A tryptophan just inside the amino terminus of the target, a kynureninase from Rhodobacterales, is the landmark of this site. Its broad indole ring adjoins a surface of loops, helices and strands where nonpolar side chains mingle with arginines and aspartates.

The target sequence is: MDIWDDIDLGDIRRHSIALSEMFIAEVEALCPMLTLASPRDPSARGSQASFQFEHGYAAMQALIAQGVIGDFRAPDLMRFGFAPLYIGADDVKEAARRLAHVMQNRLWDDSVYQARAAVT

The starting design, a 63-residue minibinder, is: SEEDLSPREKRMFKLLKKLAKKFGIEVKSISDAEEVLDKVDEINTEESDVLWNLALYFVNKNR

Co-folded model of the target and the binder:
């Protein structure tokens, strides 16, 4: 019997949703150039938060290099996840600050993200 | 690699494997997390939501 037999997945999801709402609020306050691509209603969205940005691949690569948990979905979606098993509220605030740093300083605007086009 | 996982990460990975099986995926290593992430991407249940977040964590850890 492992320790996960009695885990309440509903409680985990509820906490994940709360973390996602905090992230969305922080990012929208700090990053007006990003557009929320997830439904605002958490019953429709779940705990995933997605933002649309024209250069989202480059932005996500810059963020991942800074240790933020997320991925990219073509053509322009930056996706973020939240689980209390590995992050808390302080981690969410830090992730939002790192995203703001990437966006405000245009760290995504780097030729390293353009160099792959010539590879055969 | 799996041997470099912390005790908490090992428990998380065990849960990922258990949940992934319910969606028809046998996870053998951390590198299988991307397949899991893609499989449950459009499913919005309690199980799939937790599984999606666990998979995303390990995708990022595997870099």
């Amino acid at each position: 019997m492992d320790i996960w037999d009695d885990i309440d997945l509903g409680d985990i999801r509820r906490h994940s949703i709360a973390l996602s709402e905090m992230f969305i609020a922080e990012v929208e306050a700090l990053c007006p150039m990003l557009t929320l691509a997830s439904p605002r209603d958490p019953s429709a969205r779940g705990s995933q938060a997605s933002f649309q940005f024209e250069h989202g691949y480059a932005a996500m690569q810059a963020l991942i290099a800074q240790g933020v948990i997320g991925d990219f979905r073509a053509p322009d979606l930056m996706r973020f996840g939240f689980a209390p098993l590995y992050i808390g509220a302080d981690d969410v605030k830090e992730a939002a600050r790192r995203l703001a740093h990437v966006m405000q300083n245009r760290l995504w605007d780097d030729s390293v993200y353009q160099a792959r086009a010539a590879v055969t | 690699s799996e041997e470099d996982l912390s005790p908490r990460e090992k428990r998380m990975f065990k849960l990922l494997k258990k949940l992934a099986k319910k969606f028809g995926i046998e996870v053998k290593s951390i590198s299988d997390a991307e397949e899991v992430l893609d499989k449950v991407d459009e499913i919005n249940t309690e199980e799939s939501d937790v599984l999606w977040n666990l998979a995303l964590y390990f995708v990022n850890k595997n870099r």

Every structure and binding outcome here is a computational prediction, not an experimental measurement. The binder's first helix meets the target's Trp4, Asp5, Leu85 and Tyr86, while its third runs from the target's Leu9 and Arg13 past Gly81, Phe82 and Ala83 to Ile69. Each round makes swaps in the binder and compares the result with the incumbent, the best design so far.

## Round 1: positions 18, 50 and 53

Lys18 to Ile, Val50 to Leu and Asn53 to His are together disfavored by the calculation. Isoleucine cannot keep the salt bridge to target Asp5, and Leu50 touches target Ile12 but no longer Leu9. His53 preserves most of the asparagine's contacts, though its backbone loses a hydrogen bond to target Tyr86. Any of these losses could contribute.

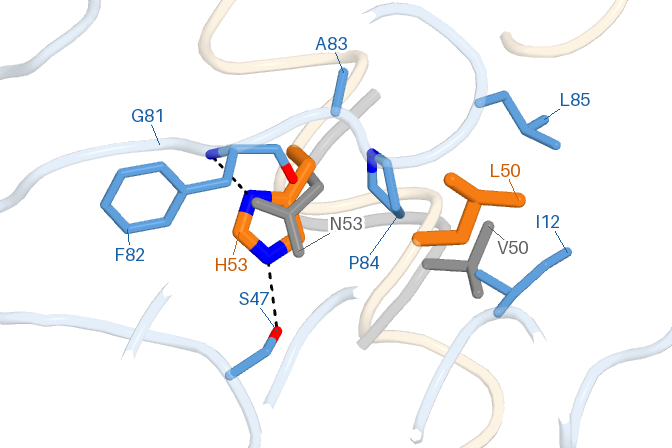
Asn53 to His and Val50 to Leu near target Ile12, Ser47 and Phe82, with old side chains gray, new ones orange and target residues blue. The close-ups each come from a single predicted structure, whose polar contacts are dashed; only those that persist from model to model count as bonds in the text.

## Round 2: positions 60 and 63

Asn60 to Phe with Arg63 to Tyr is predicted to diminish binding sharply, and no reliable bound structure emerges. Asn60 lay against target Ile69 and hydrogen-bonded to the Gly70 backbone, while Arg63 had no steady partner. A phenyl ring cannot make that bond and may be too bulky here.

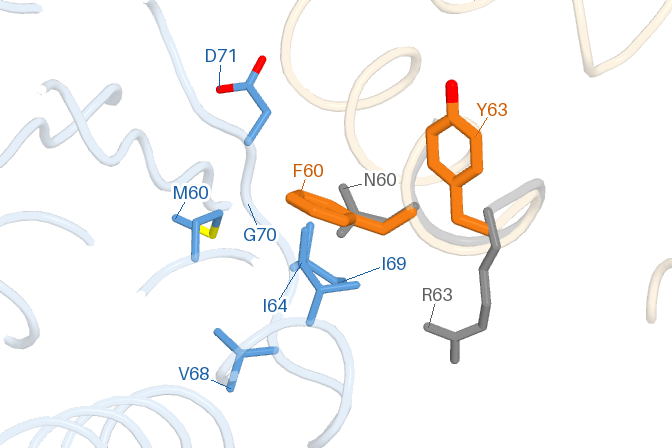
Asn60 to Phe and Arg63 to Tyr, laid onto the earlier design's pose beside target Ile64, Ile69 and Gly70.

## Round 3: positions 18 and 47

The calculation disfavors Lys18 to Arg combined with Glu47 to Asn. Arginine keeps the positive charge but settles against target Ile3, abandoning the salt bridge to Asp5. The shorter Asn47 only grazes target Leu9. Conserving a charge does not guarantee conserving its partner.

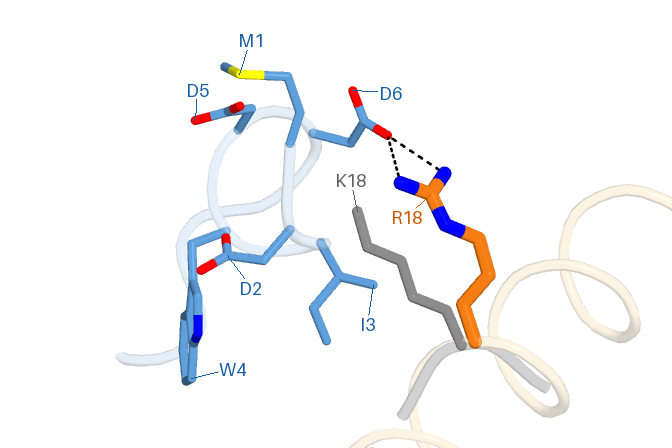
Lys18 to Arg near target Ile3, Trp4 and Asp5.

## Round 4: positions 11, 46 and 53

Arg11 to Glu, Glu46 to Pro and Asn53 to Asp are predicted to diminish binding. Position 11 remains marginal, and position 46 shifts from target Gly10 to Leu9. Asp53 still hydrogen-bonds to target Ser47 and Phe82 but loses touch with Gly81 and Tyr86. Placing a charge against this largely nonpolar patch may be costly.

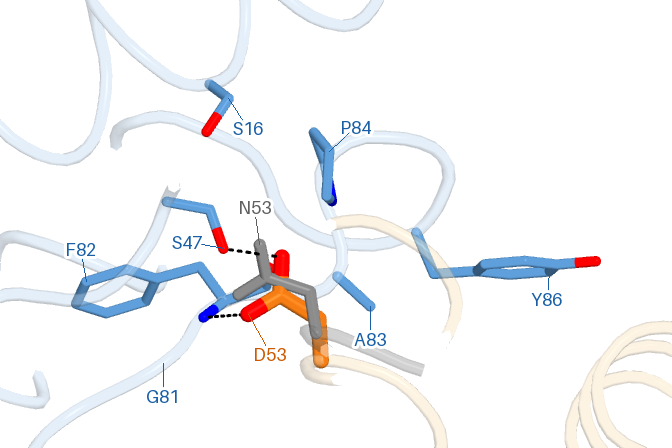
Asn53 to Asp among target Ser47, Gly81, Phe82 and Ala83.

## Round 5: positions 53 and 60

Asn53 to Ser plus Asn60 to Tyr is strongly disfavored by the calculation, which cannot place the binder with confidence. Serine probably covers less of the target's Gly81 to Ala83 stretch, and a ring again replaces the amide that bonded to target Gly70.

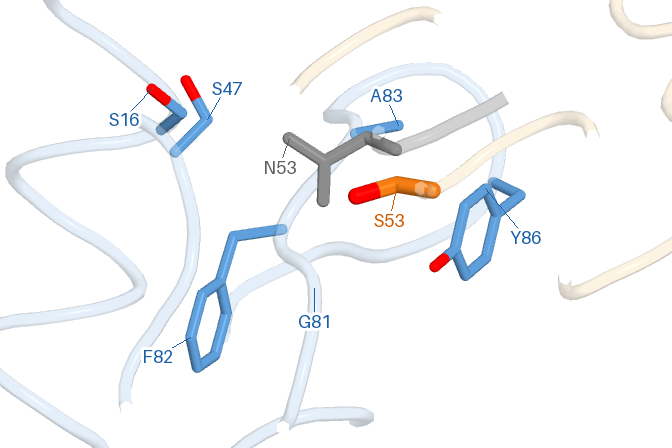
Asn53 to Ser near target Ser47, Phe82 and Ala83.

## Round 6: positions 53 and 57

With Asn53 to Ile and Tyr57 to Leu, predicted binding diminishes. Ile53 touches target Ser16, Ser47 and Ala83, but gives up Gly81, Phe82 and the position's hydrogen bonds. Leu57 keeps target Tyr86 and trades Ile69 for Leu85. Adding nonpolar character seems insufficient when established contacts disappear.

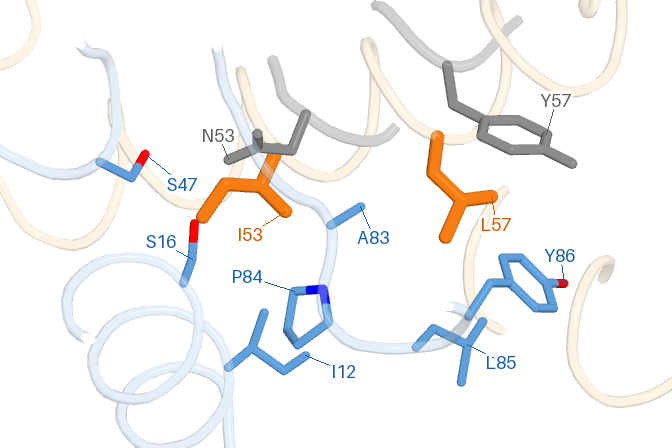
Asn53 to Ile and Tyr57 to Leu near target Ser16, Ala83, Leu85 and Tyr86.

## Round 7: positions 8 and 53

Arg8 to Trp and Asn53 to Leu are predicted to boost binding, and both enter the incumbent. Trp8 keeps the hydrogen bond to the target's Leu85 backbone and adds aromatic contact with Trp4. Leu53 sacrifices side-chain hydrogen bonds, yet covers target Ser47, Gly81, Phe82 and Ala83 and retains its backbone bond to Tyr86. Leucine branches farther from the backbone than isoleucine and may fit better, although the two swaps share the credit.

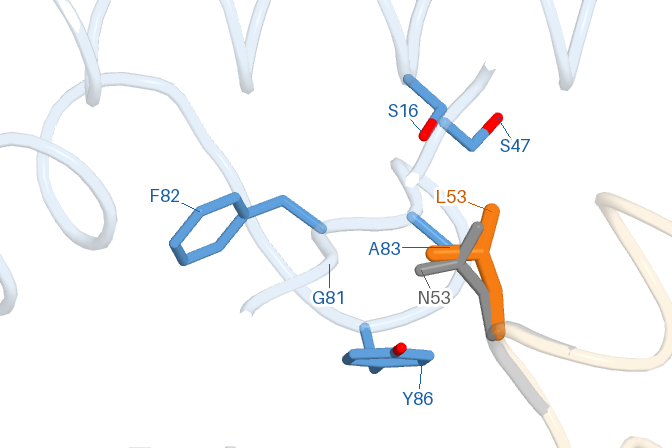
Asn53 to Leu among target Ser47, Gly81, Phe82, Ala83 and Tyr86.

## Round 8: positions 52 and 57

The calculation heavily disfavors Trp52 to Asn alongside Tyr57 to Val. The indole spread over target Gln48, Phe80 and Gly81, whereas asparagine only hydrogen-bonds to Gln48. Val57 loses target Ile69 and scarcely reaches Tyr86. A new polar contact apparently cannot replace so much aromatic surface.

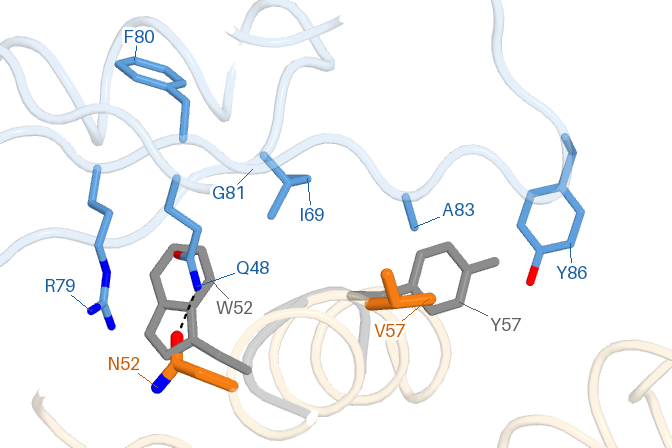
Trp52 to Asn and Tyr57 to Val near target Gln48, Ile69, Phe80 and Tyr86.

## Round 9: positions 12, 41 and 53

Met12 to Phe, Asp41 to Arg and Leu53 to Ser are predicted to diminish binding greatly, leaving no trustworthy complex. Arg41 puts a positive charge where aspartate paired with target Arg79, so repulsion is plausible. Ser53 removes nonpolar bulk, and Phe12 replaces a flexible chain beside target Leu85 and Tyr86 with a rigid ring.

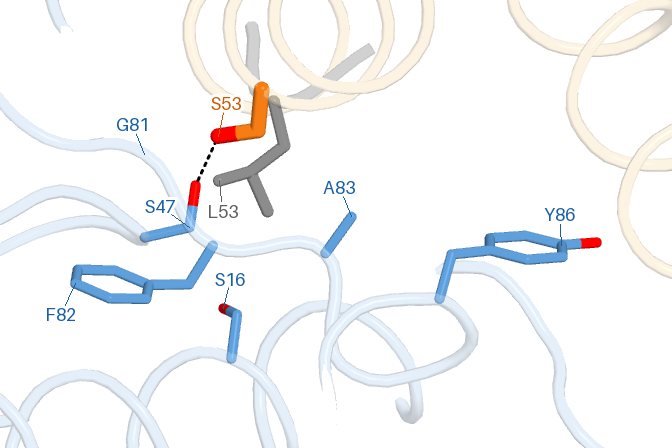
Leu53 to Ser near target Gly81, Phe82 and Ala83.

## Round 10: positions 38 and 63

Asp38 to Thr and Arg63 to Leu leave predicted binding essentially unchanged, so the incumbent stays. Thr38 loses a salt bridge to target Arg73, but binder Asp41 picks up that partner, perhaps compensating. Leu63 still touches target Ile64, without the arginine's hydrogen bond to the Gly70 backbone.

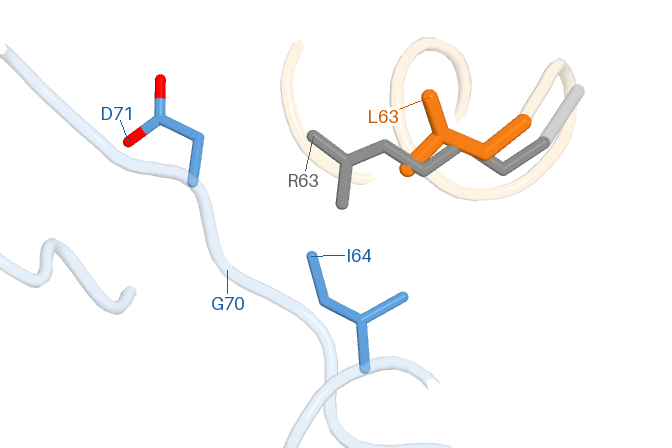
Arg63 to Leu beside target Ile64 and Gly70.

## Round 11: positions 46 and 53

Glu46 to Asp paired with Leu53 to Gly is strongly disfavored by the calculation, and the binder's placement becomes uncertain. Aspartate shortens a side chain that lay along target Leu9, Gly10 and Arg13. Glycine removes the side chain covering target Gly81 to Ala83 and may also loosen the binder's helix.

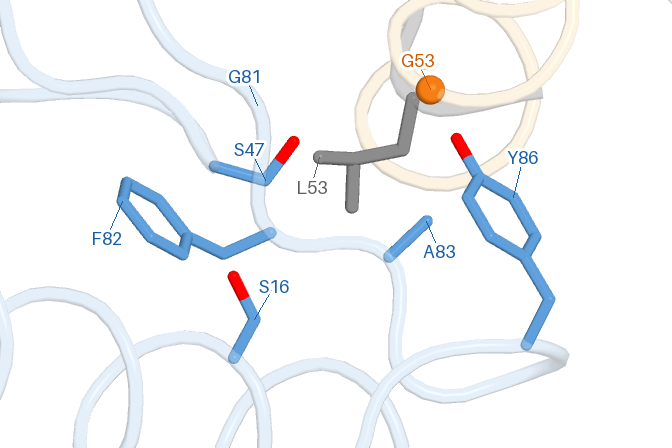
Leu53 to Gly near target Ser47, Gly81, Phe82 and Ala83.

## Round 12: positions 11, 49 and 57

Arg11 to Tyr, Asp49 to Ala and Tyr57 to Asn bring a steep fall in predicted binding, with no dependable model of the complex. Alanine cannot reproduce the carboxylate's salt bridge to target Arg13 or its hydrogen bonds to Ser47. The other swaps disturb residues that met target Ile3 and Trp4, and Ile69 and Tyr86, so the cause cannot be isolated.

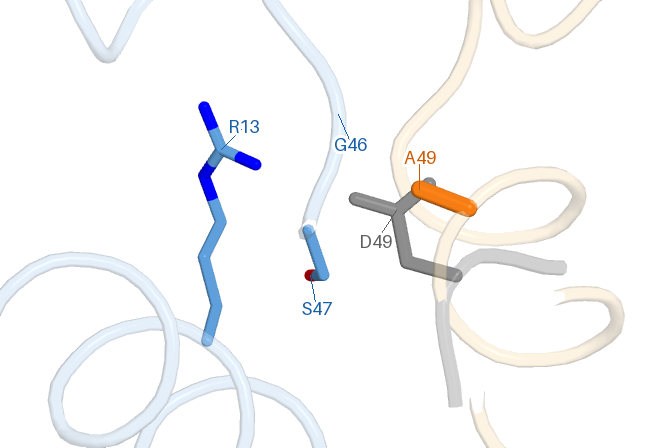
Asp49 to Ala near target Arg13, Gly46 and Ser47.

## Round 13: positions 15 and 57

Leu15 to Phe and Tyr57 to Trp are predicted to diminish binding severely. Both larger residues keep their partners, and Phe15 adds target Leu9. Binder Trp8 does lose its hydrogen bond to target Leu85, perhaps through crowding, but the contacts hardly explain so large a drop.

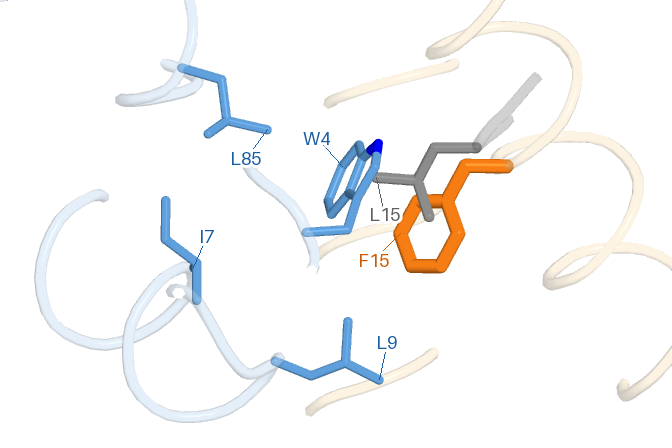
Leu15 to Phe near target Trp4, Ile7 and Leu9.

## Round 14: positions 31 and 46

The calculation favors Ser31 to Glu with Glu46 to Pro, and both carry forward. Position 31 has no steady target contact either way, and Pro46 keeps only target Arg13 among the glutamate's partners. Elsewhere, gains and losses are mixed, so contacts offer little explanation. Proline may steady the start of the binder's third helix, though it also appeared in the disfavored combination of round 4.

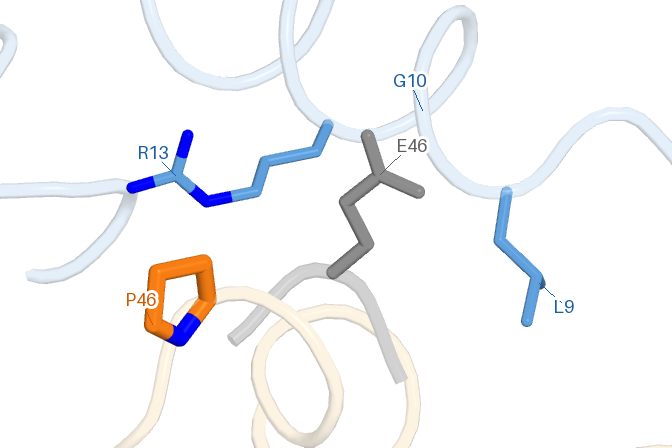
Glu46 to Pro beside target Leu9, Gly10 and Arg13.

## Round 15: positions 11, 12 and 41

Arg11 to Lys, Met12 to Gln and Asp41 to Tyr are heavily disfavored by the calculation. Tyr41 rests against target Arg79 but forfeits the salt bridges to it and Arg73. The polar Gln12 loses target Tyr86 and only brushes Leu85, while Lys11 keeps just target Trp4. Both charge pairing and nonpolar coverage appear to suffer.

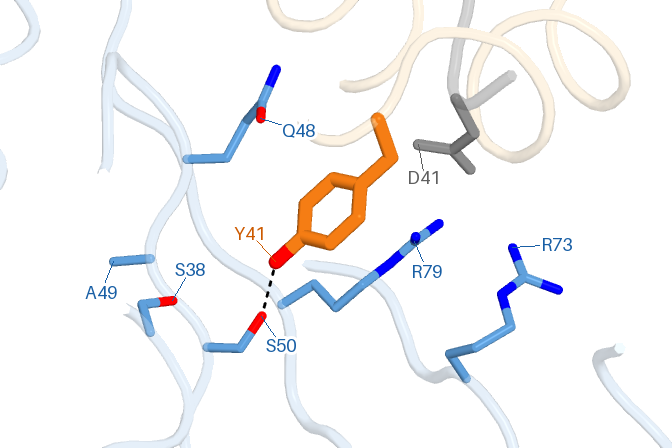
Asp41 to Tyr near target Gln48, Arg73 and Arg79.

## Round 16: positions 11, 37 and 43

Together, Arg11 to Lys, Leu37 to Lys and Ile43 to Pro are predicted to boost binding, giving a new incumbent. Lys11 now keeps the arginine's contacts with target Ile3 and Trp4, suggesting it was not the main problem in round 15. Where Leu37 made only glancing contact, Lys37 forms a salt bridge to target Asp71, despite the nearby positive charge of Arg79. Pro43 makes little contact but may shape the binder's loop, where Asp41 and Asn44 gain hydrogen bonds to the target.

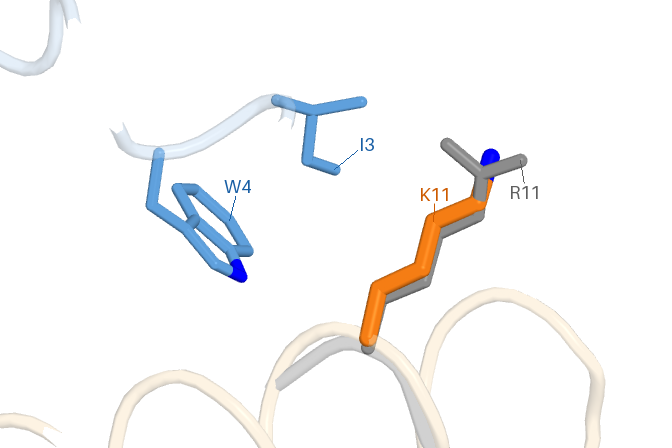
Arg11 to Lys beside target Ile3 and Trp4.

## Round 17: positions 15, 37 and 47

Leu15 to Ile, Lys37 to Arg and Glu47 to Asp are disfavored by the calculation. Ile15 exchanges target Trp4 for Ile3, Arg37 keeps its salt bridge to target Asp71 but no longer nestles against it, and Asp47 scarcely reaches target Leu9. Binder Lys18 also loses target Asp5. Even conservative swaps can erode a fit.

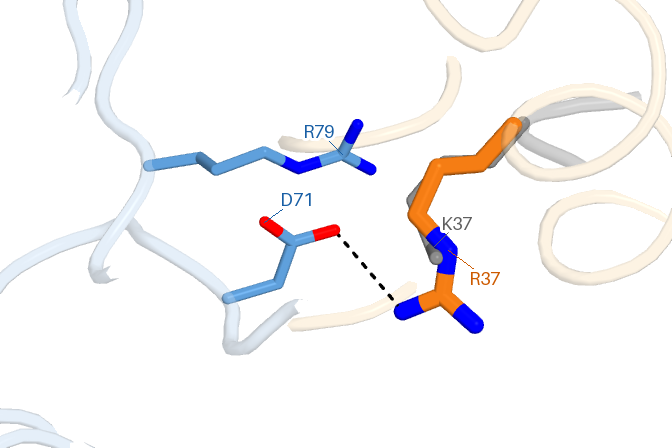
Lys37 to Arg near target Asp71 and Arg79.

## What the target asks of a binder

The best design comes from round 16 and carries Trp8, Lys11, Glu31, Lys37, Pro43, Pro46 and Leu53. Its interface is modelled confidently, and its predicted binding is far better than the starting design's.

Its sequence is: SEEDLSPWEKKMFKLLKKLAKKFGIEVKSIEDAEEVKDKVDEPNTPESDVLWLLALYFVNKNR

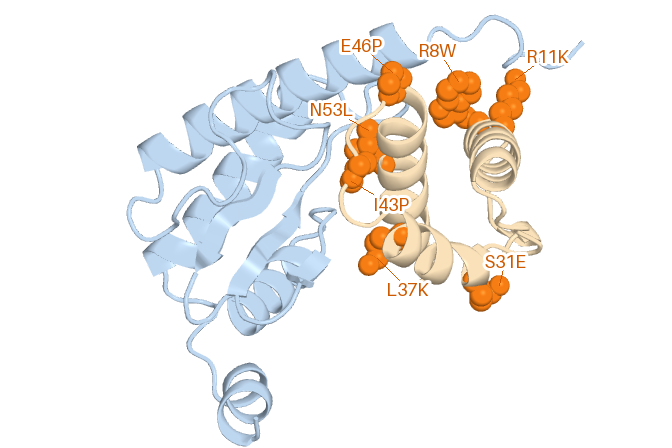
The whole final complex, with the target pale blue, the binder pale orange and side chains that differ from the start as orange spheres.

Because swaps came in groups, individual preferences remain inferences. The predictions favor a third helix with Leu53 over the target's Gly81 to Ala83, flanked by the aromatic Trp52 and Tyr57, and with the small amide of Asn60 at the target's Gly70 backbone. On the first helix, they favor Trp8 and Leu15 against target Trp4, and the nonpolar Met12 against target Leu85 and Tyr86.

Around this core, they favor complementary charges: binder Asp49 for target Arg13, binder Asp41 for target Arg73 and Arg79, and lysines at binder positions 18 and 37 for target Asp5 and Asp71. Prolines suit the combinations retained at binder positions 43 and 46. The predictions argue against serine or glycine at 53, rings at 60, loss of the acids at 41 or 49, and replacement of the aromatics at 52 and 57.